Student: A tryptophan on a loop of this bacterial N-acetyltransferase meets both helices of a 67-residue minibinder. What does the site around it favor?

The target sequence is: MDKPFIHESSYVDEGAEIGEGTKIWHFTHIMSGAKIGKKCSIGQNVNIAGRAVVGNGVKIQNNVSLYDDVILEDDVFCGPSCVFTNVINPRAFIERKHEYKKTIVKKGASIGANATIVCGVTIGEYALIGAGSVVTKDVPPYALVYGNPAQVHGKVNESGEKE

The starting binder is: GILEQIAATFRRIDAAQAEWEFVRFSDNTGLTKDQKKARKKALNEETDALEDLAVVLEKELEELRNQ

Co-folded model of the target and the binder:
Amino acid sequence: MDKPFIHESSYVDEGAEIGEGTKIWHFTHIMSGAKIGKKCSIGQNVNIAGRAVVGNGVKIQNNVSLYDDVILEDDVFCGPSCVFTNVINPRAFIERKHEYKKTIVKKGASIGANATIVCGVTIGEYALIGAGSVVTKDVPPYALVYGNPAQVHGKVNESGEKE
Amino acid sequence: GILEQIAATFRRIDAAQAEWEFVRFSDNTGLTKDQKKARKKALNEETDALEDLAVVLEKELEELRNQ
């Protein structure tokens, strides 16, 4: 297994852990404490906070930010510009960083481009989140969900085909 | 040159990834279940190979810039 590749334009803070075979592309910041597994592909303009955890074989497309307490299990796909929120009731003049909710994306789940994942949900294994969806509740394993707010529209198999 | 090769490689990566996303997330691909599975696998393999090539090219560019 090869050392991780980190593009020269990216910043990896001391104390970050990055597994073998992972590639990190342009203008990405990996903060101290972040844990990233093996054989991931981390796109451009990605931010990974220090309490975020990323498993093995994860693909994070361009322009995605993982805040503290976001957990991506193995083989998760995060589509470009998908969004993870961190506080349910934000106010610019109220400090709420102690109210962060854990968000867990289970093994093999796929998040479509420009989808929004409201904090505090669990996205079940191999679930498929349609592009542009707004997920406000837990998603069952193998569920196909889309819309705003996202609703269950069916089930998919591990390769993402409708059943 | 090296910059042109890098740009071309990323254009191919972007295209392969865009098609993978279309096949993965679209209801209207025109493909059977087996064809979708095979196409996604082929696109993943192509993307992986192109990213490996991009790593080589970026390392070459960095070496040239440090001379």
């Amino acid at each position: 297994m090869d050392k991780p590749f980190i593009h020269e334009s990216s910043y990896v803070d001391e104390g970050a852990e990055i597994g073998e075979g992972t590639k990190i592309w342009h203008f990405t910041h990996i903060m101290s404490g972040a844990k990233i597994g093996k054989k991931c592909s981390i796109g451009q303009n990605v931010n990974i906070a220090g309490r975020a955890v990323v498993g093995n074989g994860v693909k994070i497309q361009n322009n995605v930010s993982l805040y503290d307490d976001v957990i991506l299990e193995d083989d998760v796909f995060c589509g470009p510009s998908c969004v993870f929120t961190n506080v349910i009731n934000p106010r610019a003049f109220i400090e709420r960083k102690h109210e962060y909710k854990k968000t867990i994306v289970k093994k093999g789940a796929s998040i479509g481009a420009n989808a929004t994942i409201v904090c505090g949900v669990t996205i079940g294994e191999y679930a498929l989140i349609g592009a542009g969806s707004v997920v406000t509740k837990d998603v069952p394993p193998y569920a196909l969900v889309y819309g705003n707010p996202a609703q269950v529209h069916g089930k998919v198999n591990e390769s993402g085909e409708k059943e | 040159g090296i910059l042109e090769q890098i740009a071309a490689t990323f254009r191919r990566i972007d295209a392969a990834q865009a098609e993978w996303e279309f096949v993965r997330f679209s209801d209207n691909t025109g493909l059977t279940k087996d064809q979708k599975k095979a196409r996604k696998k082929a696109l993943n393999e192509e993307t992986d190979a192109l990213e490996d090539l991009a790593v080589v090219l970026e390392k070459e560019l960095e070496e040239l810039r440090n001379q």

Tutor: The structures and changes in binding we discuss are all computed, and none is measured. Each mutant is compared with the parent, the best design so far, and its substitutions carry forward only if it becomes the new parent.

Student: How would Arg65 to Asn change the binder's engagement with the target?

Tutor: Predicted engagement stays about the same, so the parent stands. Arg65, near the end of helix 2, forms a salt bridge with the target's Glu8, which the shorter, neutral Asn hardly reaches. The bridge from binder Lys40 to target Glu161 also goes, suggesting that neither pairing is essential here.

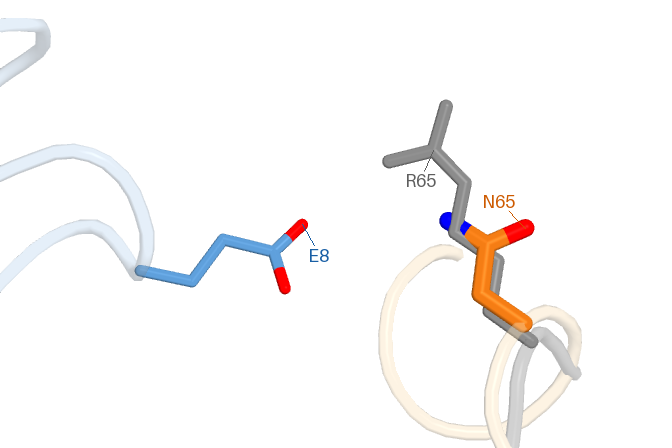
Arg65 to Asn beside target Glu8, with the old side chain gray, the new one orange and the target's residues blue. Only one of the repeated predictions is pictured each time, with dashes for its possible hydrogen bonds; the description keeps to bonds found in a majority of the models.

Student: Assume Gln17 to Lys and Phe25 to Lys are introduced. Is binding predicted to drop?

Tutor: Yes, it is predicted to drop. On helix 1, Gln17 rests against the target's Gln61, and Phe25 fits among its Phe77, Ser110, Gly112 and Leu128. The mutant has no reliable placement on the target. Putting a charge into that largely nonpolar patch is plausibly costly, but either substitution could contribute.

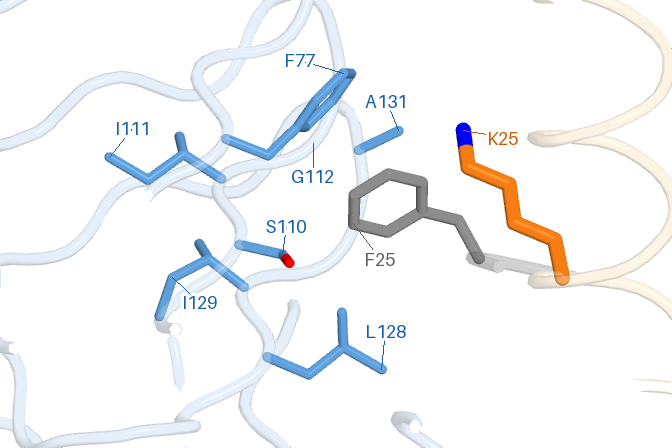
Phe25 to Lys, overlaid on the parent's pose, with target residues including Phe77, Ser110 and Leu128.

Student: Should I expect Asp52 to Phe with Glu62 to Asn to leave binding intact, or change it?

Tutor: Expect a large change for the worse. On helix 2, Asp52 makes a salt bridge with target Lys23, while Glu62 sits near the like charge of target Glu8. Losing the bridge may outweigh any relief from repulsion, though the mutant's own contacts are too uncertain to tell.

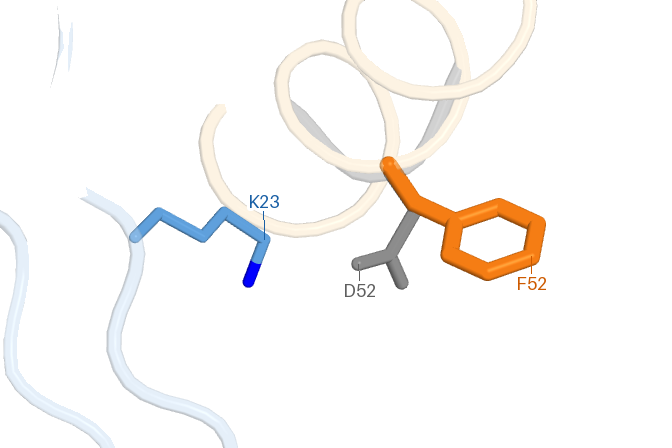
Asp52 to Phe beside target Lys23.

Student: Should Phe10 to Thr with Asp52 to Trp go into the affinity-maturation round?

Tutor: No, the pair is predicted to undermine binding severely. Phe10, on helix 1, lies against the target's Trp25 and His26. Thr offers those rings much less surface, and Trp at position 52 cannot supply the charge that pairs with target Lys23. Either loss might explain why no convincing bound arrangement emerges.

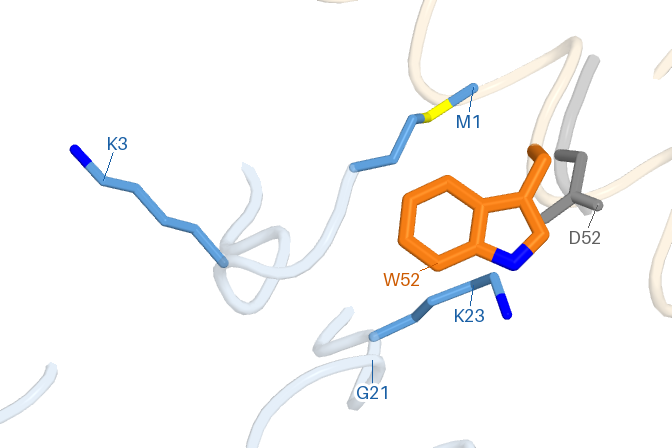
Asp52 to Trp with target Met1, Lys3, Gly21 and Lys23.

Student: How's binding affected by Phe10 to Trp plus Val55 to Trp?

Tutor: Very negatively, in the prediction. Val55, on helix 2, nestles against the target's Phe5, Lys23 and Trp25, and binder Phe10 touches that same tryptophan. Enlarging both side chains may overcrowd it, although there is no dependable model of the mutant complex to confirm that.

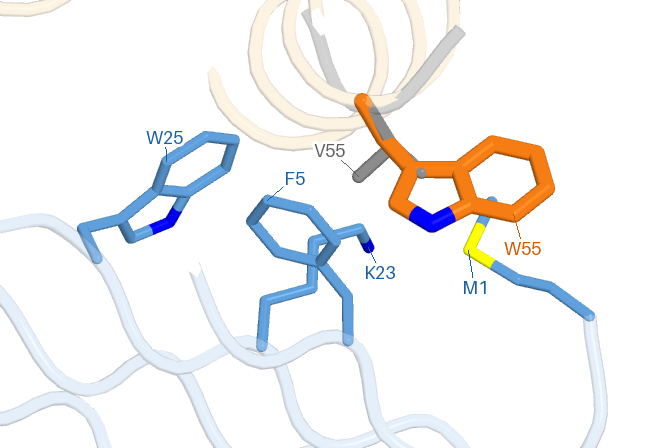
Val55 to Trp with target Met1, Phe5, Lys23 and Trp25.

Student: What would Phe10 to Tyr and Glu58 to Val do to engagement?

Tutor: They weaken predicted engagement. Glu58, on helix 2, lies along the target's Phe5 and His7 and hydrogen bonds to the histidine, which a Val side chain cannot do. Tyr adds a hydroxyl to the ring that meets target Trp25 and His26. How this mutant docks is unclear, and the two effects cannot be separated.

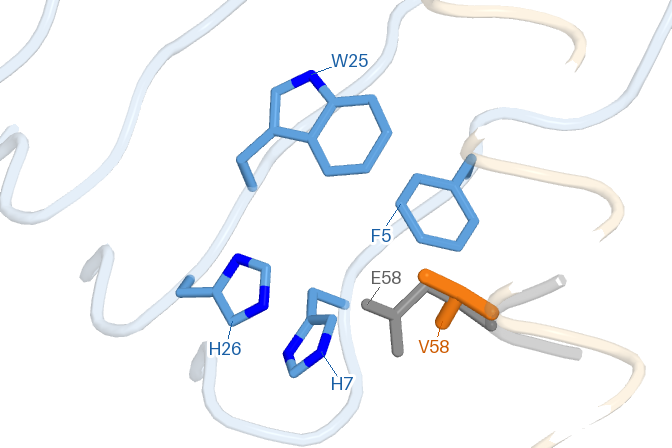
Glu58 to Val with target Phe5, His7, Trp25 and His26.

Student: Suppose we take Phe25 to Tyr and Arg65 to Tyr. Does predicted binding fall?

Tutor: Yes, it is predicted to fall steeply, leaving no trustworthy pose. The salt bridge from Arg65 to target Glu8 seems dispensable in the Asn mutant, so I suspect the added hydroxyl at position 25, in the patch around target Phe77 and Leu128. Still, a bulky ring at position 65 could carry its own cost.

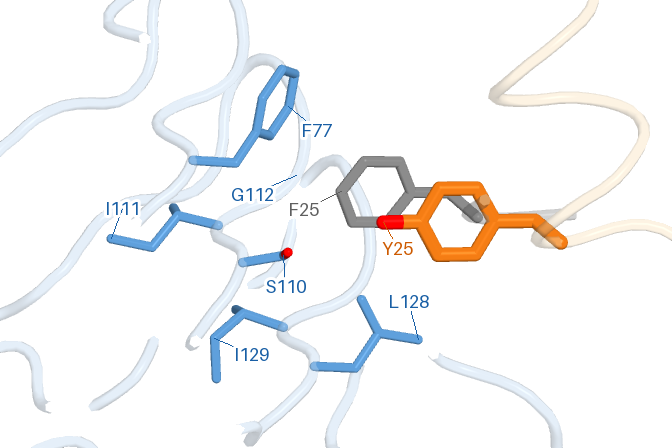
Phe25 to Tyr among target residues including Phe77, Ser110, Gly112 and Leu128.

Student: Would Val55 to Tyr with Arg65 to Asn preserve binding or alter it?

Tutor: Alter it, and much for the worse, according to the prediction. Arg65 to Asn alone makes little difference, which points to Val55 to Tyr. The new contacts are uncertain, but the space beside target Phe5, Lys23 and Trp25 probably suits compact Val better than a large ring, consistent with the mutant carrying Trp there.

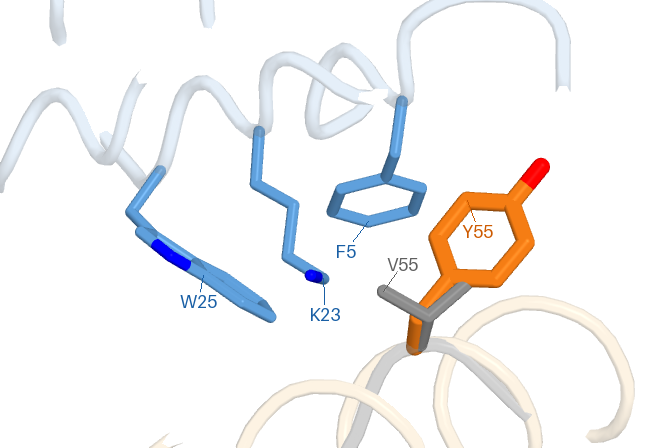
Val55 to Tyr, overlaid on the parent's pose, with target Phe5, Lys23 and Trp25.

Student: Does Glu21 to Arg belong in affinity maturation?

Tutor: Yes, it is predicted to boost binding greatly, and this mutant becomes the parent. Glu21, on helix 1, simply leans on target Phe77. Arg keeps that contact, reaches target Pro80 and hydrogen bonds to target Gln61. Its long chain and hydrogen-donating tip seem to suit this mix of nonpolar and polar neighbors. The gain comes even though binder Gln17 leaves Gln61 and binder Asn44 loses its hydrogen bond to target Lys59.

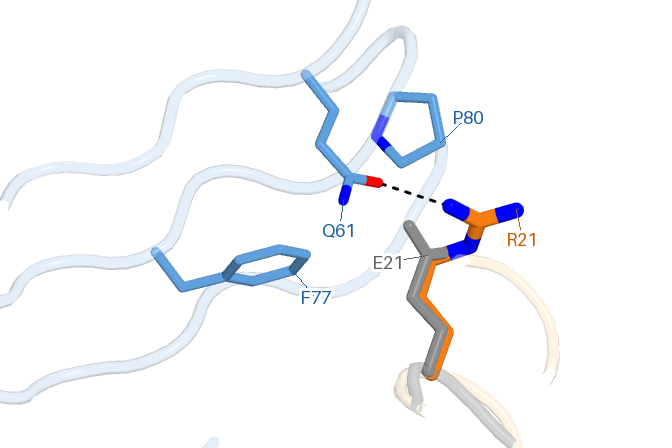
Glu21 to Arg with target Gln61, Phe77 and Pro80.

Student: How's binding affected by Arg24 to Asn?

Tutor: It isn't, really, as modelled, so the parent stays. Arg24, on helix 1, touches target Leu128 and hydrogen bonds to the target's Ser110 and Ser159 backbone. Asn keeps only the Ser110 bond. Binder Lys36 and Lys40 also lose salt bridges to target Glu161, and binder Lys33 its bond to the backbone of target Lys162. These links to the target's tail may be worth little, perhaps because water competes for them.

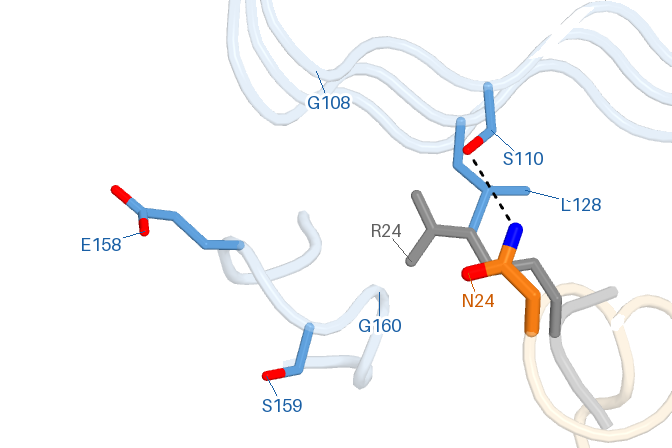
Arg24 to Asn with target residues including Ser110, Leu128 and Ser159.

Student: How would Trp20 to Val change engagement?

Tutor: It sharply weakens predicted engagement. Trp20, on helix 1, sets its broad ring against target Phe77, whereas the Val mutant cannot be placed with confidence. A short, branched side chain probably fails to cover Phe77, and Val is also less comfortable in a helix.

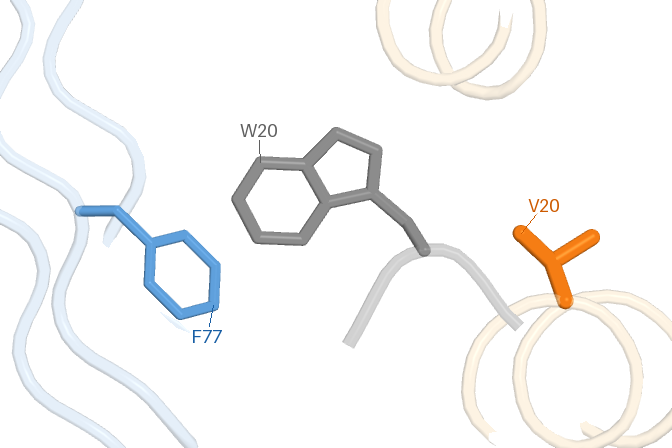
Trp20 to Val, overlaid on the parent's pose, beside target Phe77.

Student: Assume Arg21 to Asn is introduced. Is binding predicted to drop?

Tutor: Yes, a large drop is predicted. Asn only grazes the target's Gln61 and Phe77, giving up the hydrogen bond and the contact with its Pro80. Nearby, binder Arg24 loses target Leu128, and binder Phe25 loses target Ile111. Asn can donate hydrogen bonds but is short, and Glu is longer but normally cannot donate, so this position seems to need both reach and a donor.

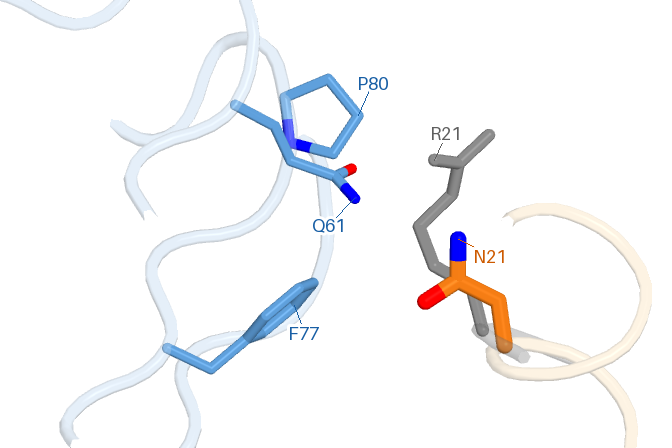
Arg21 to Asn with target Gln61, Phe77 and Pro80.

Student: Should I expect Ala16 to Leu with Trp20 to Phe to leave binding intact, or change it?

Tutor: Expect it to stay roughly intact, and the parent is retained. Position 16, on helix 1, makes no consistent target contact as Ala or Leu. Phe20 meets target Phe77 as Trp does. Set beside the Val result, this suggests that an aromatic face is what counts at position 20.

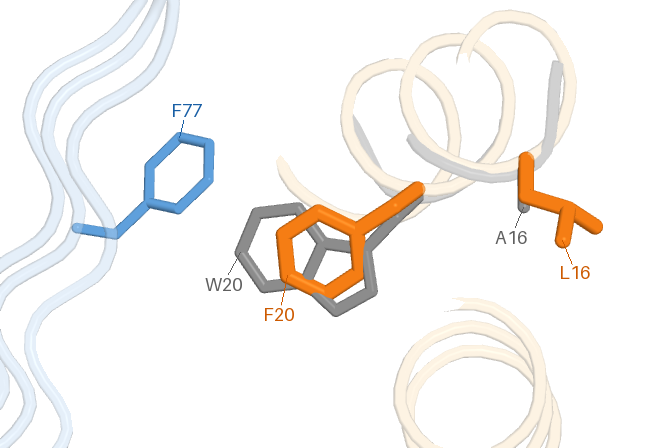
Trp20 to Phe and Ala16 to Leu, shown with target Phe77.

Student: Should Phe10 to Leu go into the maturation round?

Tutor: No, it is predicted to undermine binding badly. The parent's ring lies against target Trp25 and His26, and with Leu no clear binding mode remains. Since Leu is also hydrophobic and nothing else changes, those target rings appear to need a flat aromatic partner.

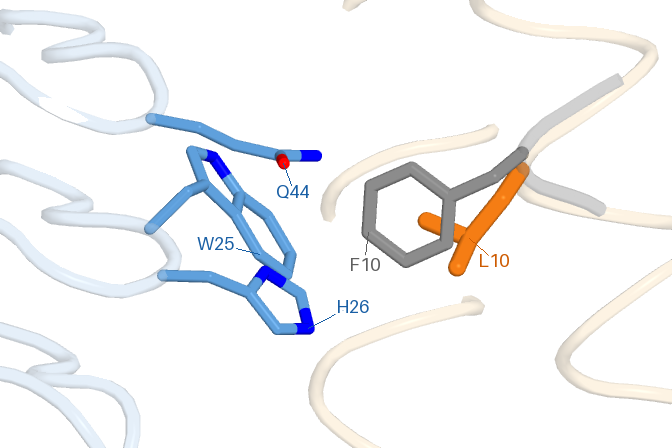
Phe10 to Leu with target Trp25, His26 and Gln44.

Student: How does binding respond to Arg24 to His together with Lys36 to Arg?

Tutor: Positively, by prediction, and both pass into the new parent. His24 keeps the hydrogen bond to target Ser110 while letting go of the target's Leu128 and Ser159. Arg36, on helix 2, touches target Glu161 and forms a salt bridge with it, just as Lys does. Binder Asn44 regains its hydrogen bond to target Lys59. These contacts don't clearly explain the gain, and neither substitution can take the credit alone.

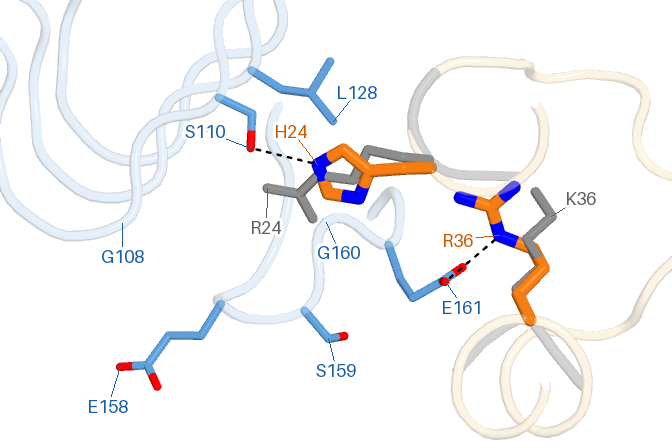
Arg24 to His and Lys36 to Arg with target residues including Ser110, Leu128, Ser159 and Glu161.

Student: How would Leu61 to Lys and Glu62 to Ile change engagement?

Tutor: They strengthen predicted engagement, and this mutant becomes the parent. On helix 2, Leu61 has no lasting target contact, whereas Lys forms a salt bridge with target Glu8. Ile62 rests against that same glutamate, replacing a negative charge close to it. Added attraction and relieved repulsion could both help, though their shares are unknown. Meanwhile, the binder's Lys59 loses contact with target Phe5.

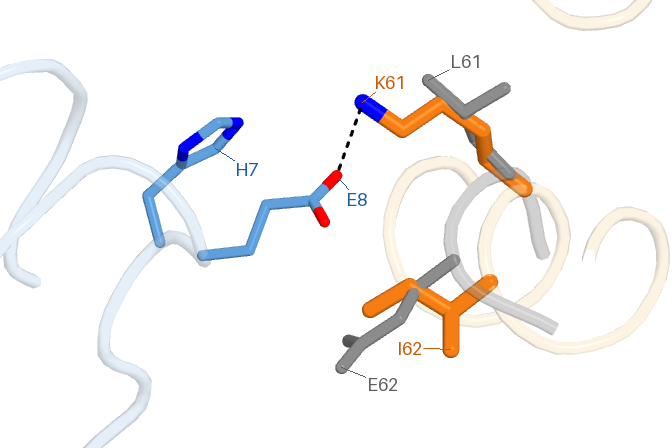
Leu61 to Lys and Glu62 to Ile with target His7 and Glu8.

Student: Which design comes out best overall?

Tutor: The one combining Glu21 to Arg, Arg24 to His, Lys36 to Arg, Leu61 to Lys and Glu62 to Ile. Its predicted binding is far better than the starting binder's, and its interface is modelled with confidence.

Its sequence is: GILEQIAATFRRIDAAQAEWRFVHFSDNTGLTKDQRKARKKALNEETDALEDLAVVLEKEKIELRNQ

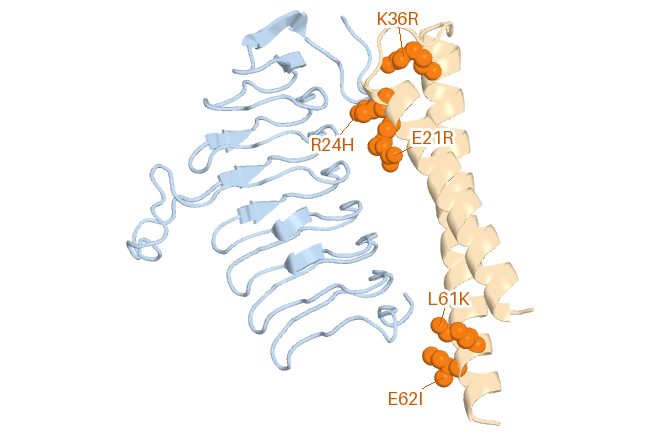
The whole final complex, with the target pale blue, the binder pale orange and side chains that differ from the start as orange spheres.

Student: So what does this target want from a binder?

Tutor: On helix 1, the predictions favor aromatic side chains: Phe10 against target Trp25 and His26, Trp or Phe at position 20 against target Phe77, and probably Phe25 in the patch around target Leu128. The clearest single gain is Arg21, long enough to lie along the target's Phe77 and Pro80 and bond to its Gln61. Position 24 is more permissive, with Arg, Asn and His all bonding to target Ser110.

On helix 2, they favor compact Val55 and, judging from paired substitutions, a positive residue at 61 and a nonpolar one at 62, facing target Glu8. The best design also has Arg36 paired with target Glu161, Asp52 with target Lys23 and Glu58 with target His7, though none is changed in isolation.

The predictions argue against giving up the rings at 10 and 20 or shortening Arg21. Less directly, they warn against bulky rings at 52 or 55, a charge or hydroxyl at 25, and an acid at 62 beside the target's Glu8.